# Design review: a three-helix minibinder against a bacterial sulfurtransferase

The feature that stands out at this site is a proline. It sits in a loop just past the end of a helix, a rigid, greasy knob with a glutamate beside it and a glycine and two asparagines close behind. The helix before it offers arginine and lysines, with valine, isoleucine and alanine between them. A binder here has to satisfy both grease and positive charge. The target is a bacterial sulfurtransferase, possibly one domain of the full protein.

Nothing here was tested at the bench: the structures are computed, and so is every effect on binding.

Target sequence: MQTNPFAIRTEYVDVDGKPVATDQEGYIQDMSQWSEGFARAQAAKEGLELTSEHWDVIHYIRAHYEKHSVQAQVRDMIKHFAKTWGPEHGNNRHLHDIFPKGGPQKQGNRLAGVRRTKGEH

Starting binder sequence: YSEYEEFYEEMRRVAERLVENWDDDDDEDELFSAFFERFLRRYRRYRRRNGGRAEAEYMEELLDRLFNLFDQLLYEKQRRRRQ

In this numbering the proline is the target's Pro87, its neighbor is Glu88, and the helix carries Val74, Arg75, Ile78, Lys79, Ala82 and Lys83. The starting binder, 83 residues long, had no trustworthy predicted placement on the target, so its contacts could not be read. Each round below was built on the running best at that point.

## Round 1: Phe32 to Asp

This substitution put a small acid in place of a large aromatic on the binder's second helix. What Phe32 touched was unknown. With the change made, the running best was predicted to remain the better binder of the target. Asp32 had no dependable placement either, so the contacts do not explain the result; loss of apolar bulk is one possible reason.

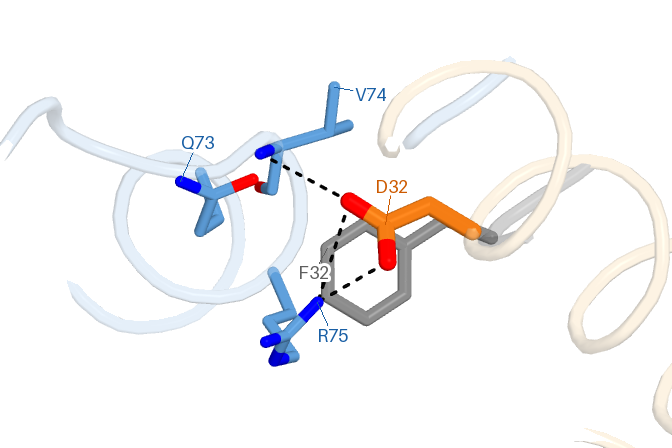
Phe32 to Asp on the binder, old side chain gray and new one orange, with the target's Gln73, Val74 and Arg75 in blue. Dashes in these pictures mark polar contacts in a single prediction; a bond that most other predictions lack is treated as absent in the text.

## Round 2: Glu60 to Phe

Glu60, on the binder's third helix, was exchanged for an aromatic. Its contacts in the starting design were also unreadable. Checked in silico, the substitution looked like a binder downgrade. Phe60 could not be placed with confidence, and no contact accounts for the drop.

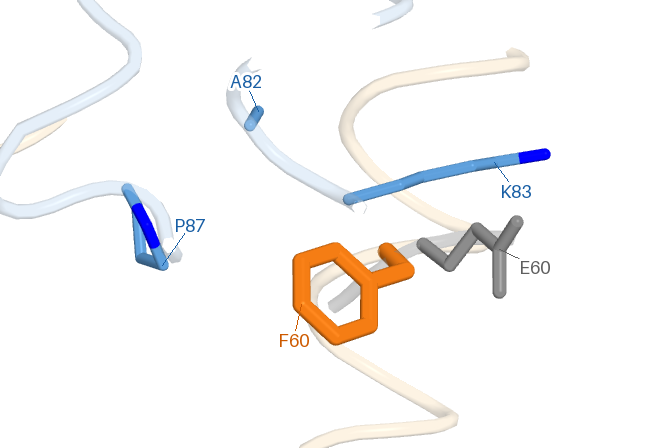
Glu60 to Phe on the binder, shown with the target's Ala82, Lys83 and Pro87.

## Round 3: Phe32 to Met, Phe36 to His, Glu60 to Arg

Two aromatics on helix 2 and the acid on helix 3 changed together, all three without known contacts. For this trio against the target, the prediction was unfavorable. The new residues had no reliable position, so the loss cannot be assigned to any one of them.

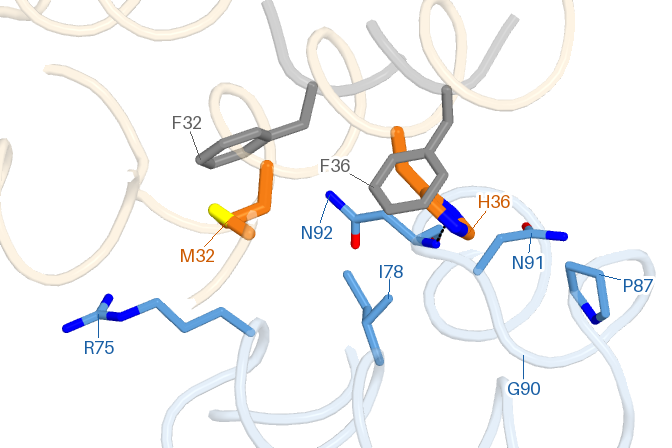
Phe32 to Met and Phe36 to His on the binder, near the target's Arg75, Ile78, Pro87, Gly90, Asn91 and Asn92.

## Round 4: Phe36 to Pro, Glu60 to Tyr, Phe67 to Met

Here a proline entered the middle of helix 2, while helix 3 took a tyrosine and a methionine. The old residues' partners were still unknown. Scored against the running best, the verdict was a predicted loss. No contacts could be read afterward. Proline commonly disrupts helices, which may have contributed, but the three changes were not separated.

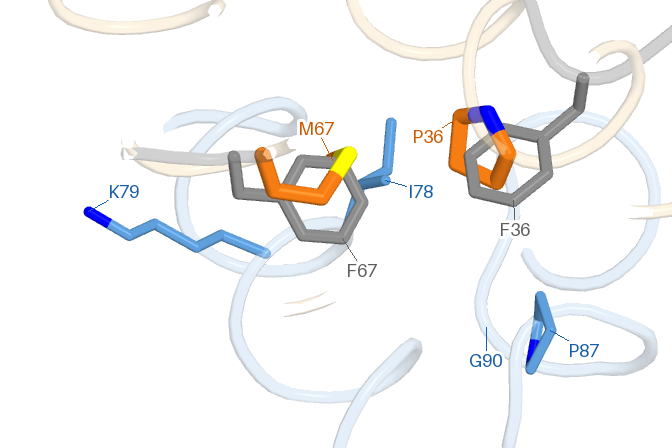
Phe36 to Pro and Phe67 to Met on the binder, with the target's Ile78, Lys79, Pro87 and Gly90.

## Round 5: Glu28 to Met, Glu57 to Gln, Asp64 to Asn

All three substitutions removed an acid, and none of the acids had a known partner. The prediction was that the running best would outperform the new version as a binder of the target. The new side chains could not be placed reliably. Less negative charge facing a basic helix is a plausible reason, though not one the contacts can confirm.

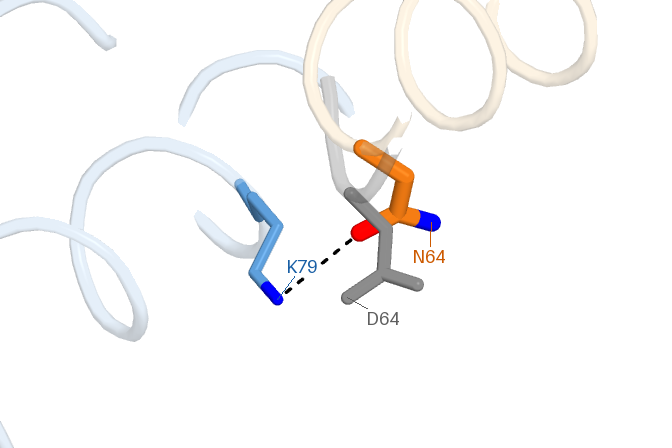
Asp64 to Asn on the binder, with the target's Lys79.

## Round 6: Glu3 to Pro, Val14 to Ala, Asp29 to Glu

Two substitutions fell on helix 1 and one at the start of helix 2, again with no readable contacts beforehand. Checked in silico, the set looked like a large binder upgrade, and all three changes were carried forward. The complex could now be placed with confidence. Pro3 and Ala14 made no lasting contact with the target, while Glu29 formed a salt bridge with the target's Arg75. That opposite-charge pairing may have helped, but the round does not isolate it.

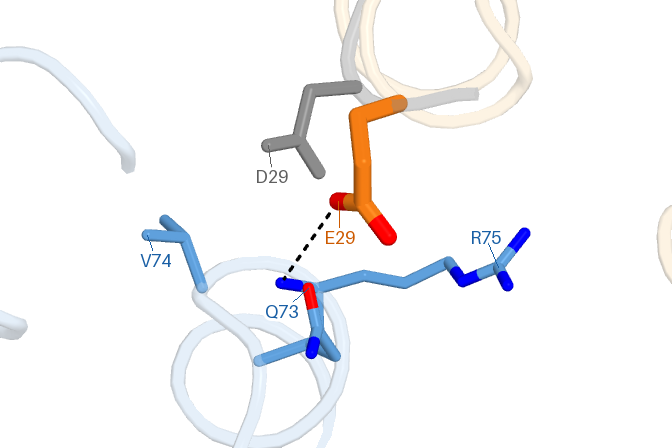
Asp29 to Glu on the binder, with the target's Gln73, Val74 and Arg75.

## Round 7: Glu10 to Ala, Glu37 to Asn, Glu60 to Lys

In the new running best, Glu10 and Glu37 had no lasting contact with the target, and Glu60 lay against the target's Lys83. The predicted effect of the three changes on binding was favorable, a plain gain, and all were carried forward. Ala10 and Asn37 still touched nothing consistently, and Lys60 stayed against Lys83. Putting a lysine beside a lysine is not an obvious improvement, and the contacts do not explain the gain.

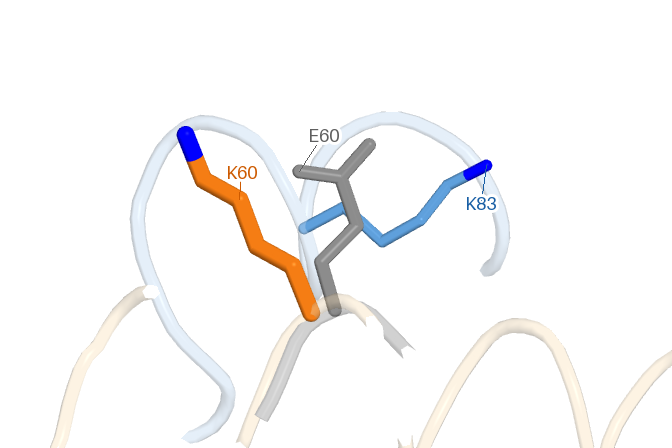
Glu60 to Lys on the binder, beside the target's Lys83.

## Round 8: Phe32 to Met, Asp64 to Ala, Phe67 to Lys

Phe32 lay across the target's Arg75, Ile78 and Lys79; Asp64 held a salt bridge with Lys83; Phe67 covered Lys79. Scored together, the substitutions gave a verdict of large predicted loss. The confident placement disappeared, leaving no new contacts to read. The set removed two aromatics and an acid from a basic, greasy surface, which probably mattered, but the shares are unknown.

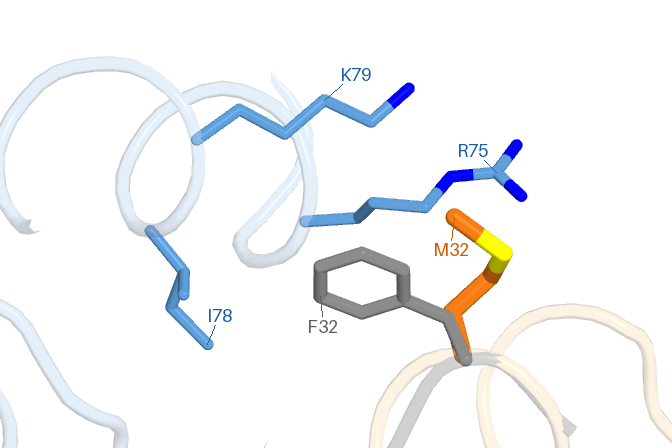
Phe32 to Met on the binder, with the target's Arg75, Ile78 and Lys79.

## Round 9: Tyr43 to Leu

Tyr43, on helix 2, rested on the target's Pro87 and Glu88. With leucine there instead, the running best was predicted to be by far the better binder of the target. Leu43 kept Pro87 but lost Glu88, and the binder's pose shifted. Since this was a single change, the loss belongs to it; leucine is apolar but lacks tyrosine's aromatic ring and hydroxyl.

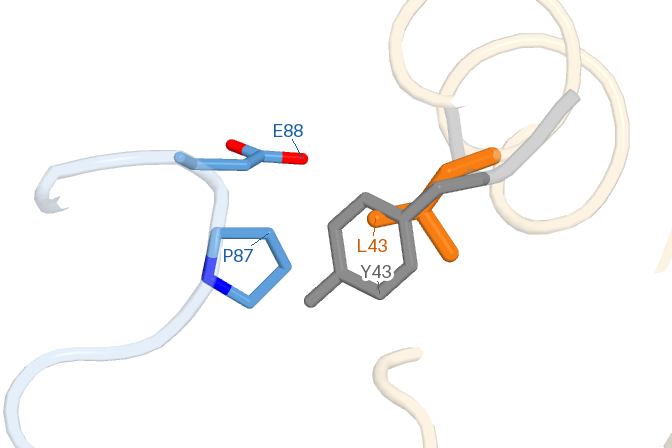
Tyr43 to Leu on the binder, with the target's Pro87 and Glu88.

## Round 10: Phe32 to Leu, Phe39 to Ala, Phe70 to Leu

Three phenylalanines were trimmed at once. Phe32 covered Arg75, Ile78 and Lys79, Phe39 sat on Pro87, and Phe70 had no lasting target contact. Checked in silico, the trio looked like a severe binder downgrade. No reliable placement survived. The likely reason is lost aromatic bulk, without a way to say which position cost most.

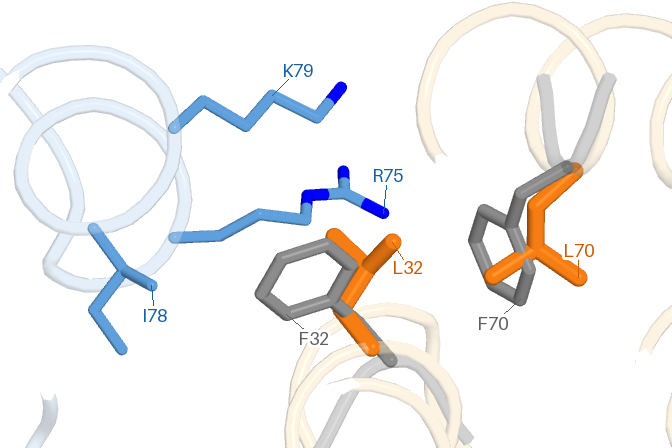
Phe32 to Leu and Phe70 to Leu on the binder, with the target's Arg75, Ile78 and Lys79.

## Round 11: Leu63 to Glu, Asp64 to Glu, Phe67 to Tyr

Leu63 nestled against the target's Ala82 and Lys83, Asp64 paired with Lys83, and Phe67 covered Lys79. For these three substitutions against the target, the prediction was strongly unfavorable. The contacts could no longer be read. Two of the changes kept the old character, acid for acid and ring for ring, so the charge placed at the greasy position 63 is a reasonable suspect, though unproven.

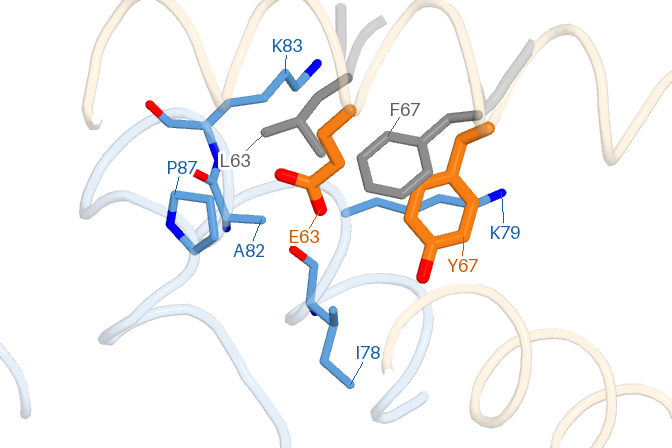
Leu63 to Glu and Phe67 to Tyr on the binder, with the target's Ile78, Lys79, Ala82, Lys83 and Pro87.

## Round 12: Glu28 to Asp, Leu63 to Asn, Phe67 to Gln

Glu28 held a salt bridge with Arg75, Leu63 touched Ala82 and Lys83, and Phe67 lay on Lys79. Scored as a set, the verdict was a large predicted loss, and the placement again became unreliable. Two apolar side chains had become polar amides, a likely cause, but the round alone cannot separate them from the shortened acid.

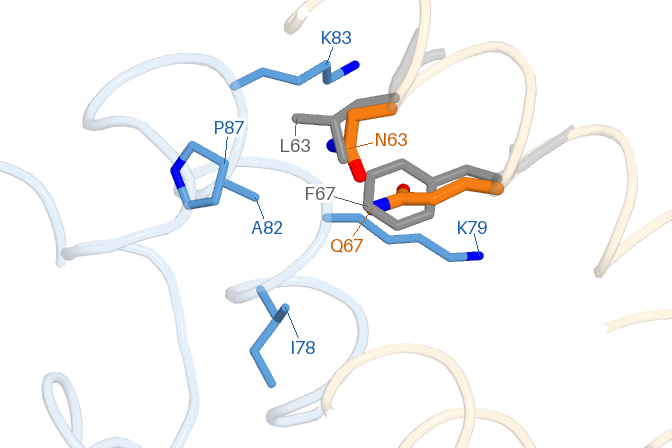
Leu63 to Asn and Phe67 to Gln on the binder, with the target's Ile78, Lys79, Ala82, Lys83 and Pro87.

## Round 13: Phe36 to Trp, Asp64 to Gly, Phe67 to Met

Phe36 filled the space against the target's Ile78, Ala82 and Asn91, while Asp64 paired with Lys83 and Phe67 covered Lys79. The running best was predicted to outperform this version by a wide margin. None of the new residues could be placed. Tryptophan is larger than phenylalanine and may not have fitted, but the lost acid and lost ring are equally open explanations.

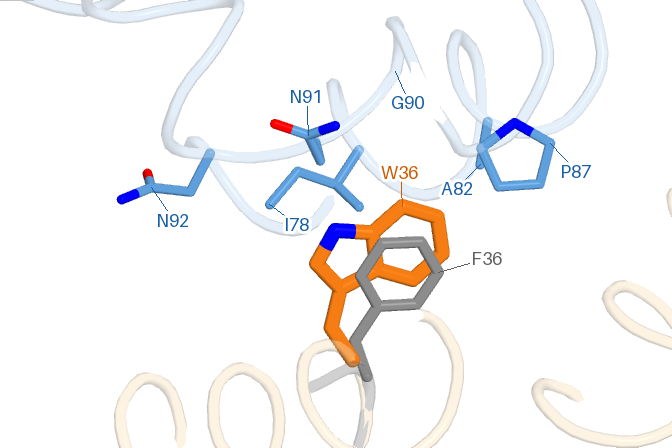
Phe36 to Trp on the binder, with the target's Ile78, Ala82, Pro87, Gly90, Asn91 and Asn92.

## Round 14: Phe32 to Asp, Tyr43 to Ala, Leu63 to His

Phe32 touched Arg75, Ile78 and Lys79; Tyr43 touched Pro87 and Glu88; Leu63 touched Ala82 and Lys83. Checked in silico, the substitutions looked like a steep binder downgrade, with no dependable placement left. Apolar contact was probably lost at several points together, so no single change can take the blame.

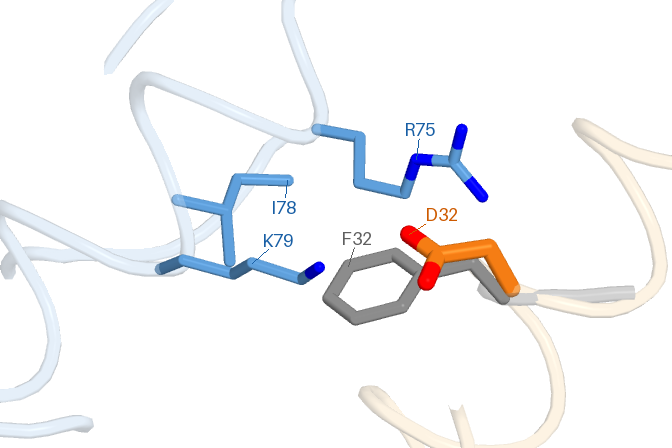
Phe32 to Asp on the binder, with the target's Arg75, Ile78 and Lys79.

## Round 15: Glu28 to Asp

This substitution, part of round 12, was now made alone. Glu28 formed a salt bridge with the target's Arg75. The predicted effect on binding was close to none, and the running best kept its glutamate. Asp28 made the same salt bridge, so the preserved charge probably explains the tie. It also suggests that round 12's loss came mainly from positions 63 and 67.

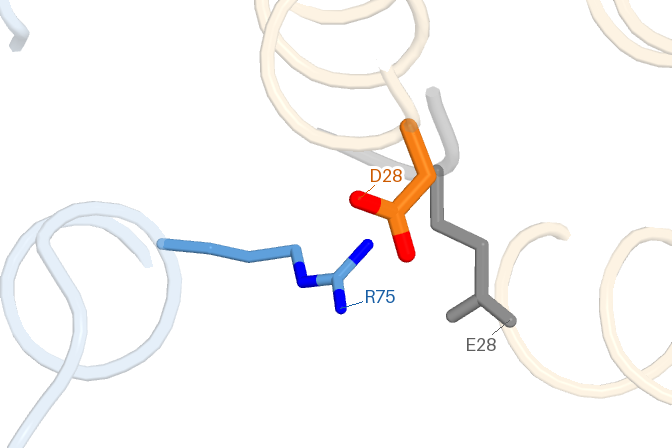
Glu28 to Asp on the binder, with the target's Arg75.

## Round 16: Ser33 to Val

Ser33, on helix 2, had no lasting contact with the target. Scored alone, its replacement by valine earned a verdict of predicted gain, and it was carried forward. Val33 now rested against the target's Asn92. Nearby, Glu29 exchanged its salt bridge with Arg75 for a side-chain hydrogen bond to that residue's backbone. Valine's extra apolar bulk is the likely reason for the gain.

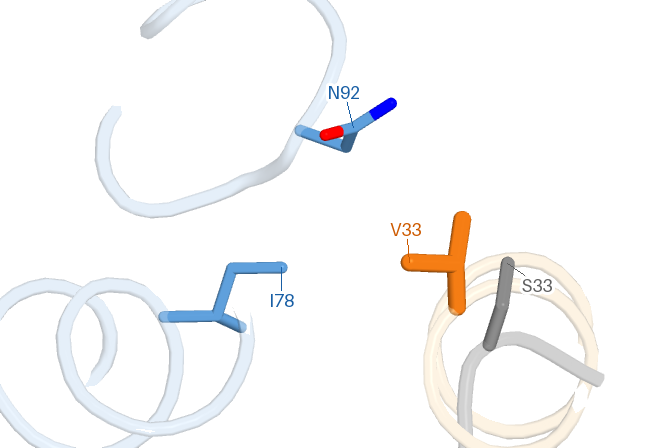
Ser33 to Val on the binder, with the target's Ile78 and Asn92.

## The overall best

The round 16 design finished as the overall best, predicted to bind far better than the start. It carries Glu3 to Pro, Glu10 to Ala, Val14 to Ala, Asp29 to Glu, Ser33 to Val, Glu37 to Asn and Glu60 to Lys.

Final binder sequence: YSPYEEFYEAMRRAAERLVENWDDDDDEEELFVAFFNRFLRRYRRYRRRNGGRAEAEYMKELLDRLFNLFDQLLYEKQRRRRQ

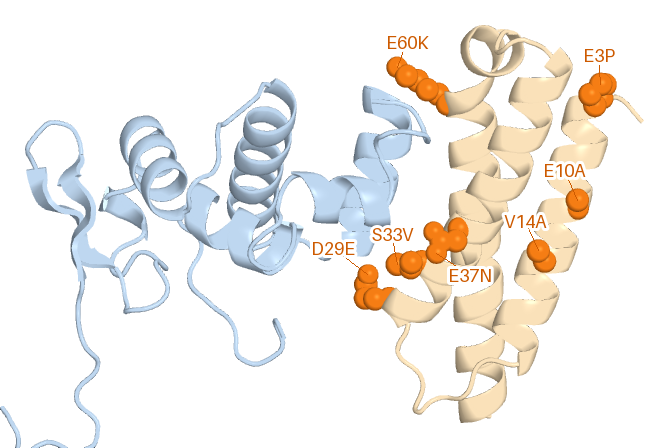
The whole final complex, target in pale blue and binder in pale orange, with the side chains that differ from the start as orange spheres.

## What this target wants from a binder

The predictions favor a greasy, largely aromatic core on helix 2. Phe32 covers the target's Arg75, Ile78 and Lys79, and Phe36 reaches Ile78, Ala82 and Asn91. Aspartate at 32 was predicted to be worse even alone; the other replacements at 32 and all those at 36 lost only in company. Around Pro87, Phe39, Leu40 and Tyr43 gather, and the clearest evidence is for keeping the tyrosine, since leucine alone cost a great deal. Val33 beside Asn92 is the one contact gained by a single change.

On helix 3, the predictions favor apolar Leu63 against Ala82 and Lys83, and Phe67 over Lys79. Every replacement tried at either position came with a loss, always alongside other changes, so these preferences are likely rather than settled.

Acids suit the basic helix. At 28, glutamate and aspartate were predicted to serve equally well with Arg75. Asp64 pairs with Lys83, and Asp71 with Arg75 and Lys79, though 71 was never varied and 64 never alone. Arg44 supplies the opposite charge for Glu88, also untested by substitution. Position 60 remains a puzzle: lysine arrived with a gain, phenylalanine alone lost, and the contacts do not say why.

The changes to avoid, on these predictions, are trimming Tyr43, putting an acid at 32, and replacing several core side chains together with polar or smaller ones.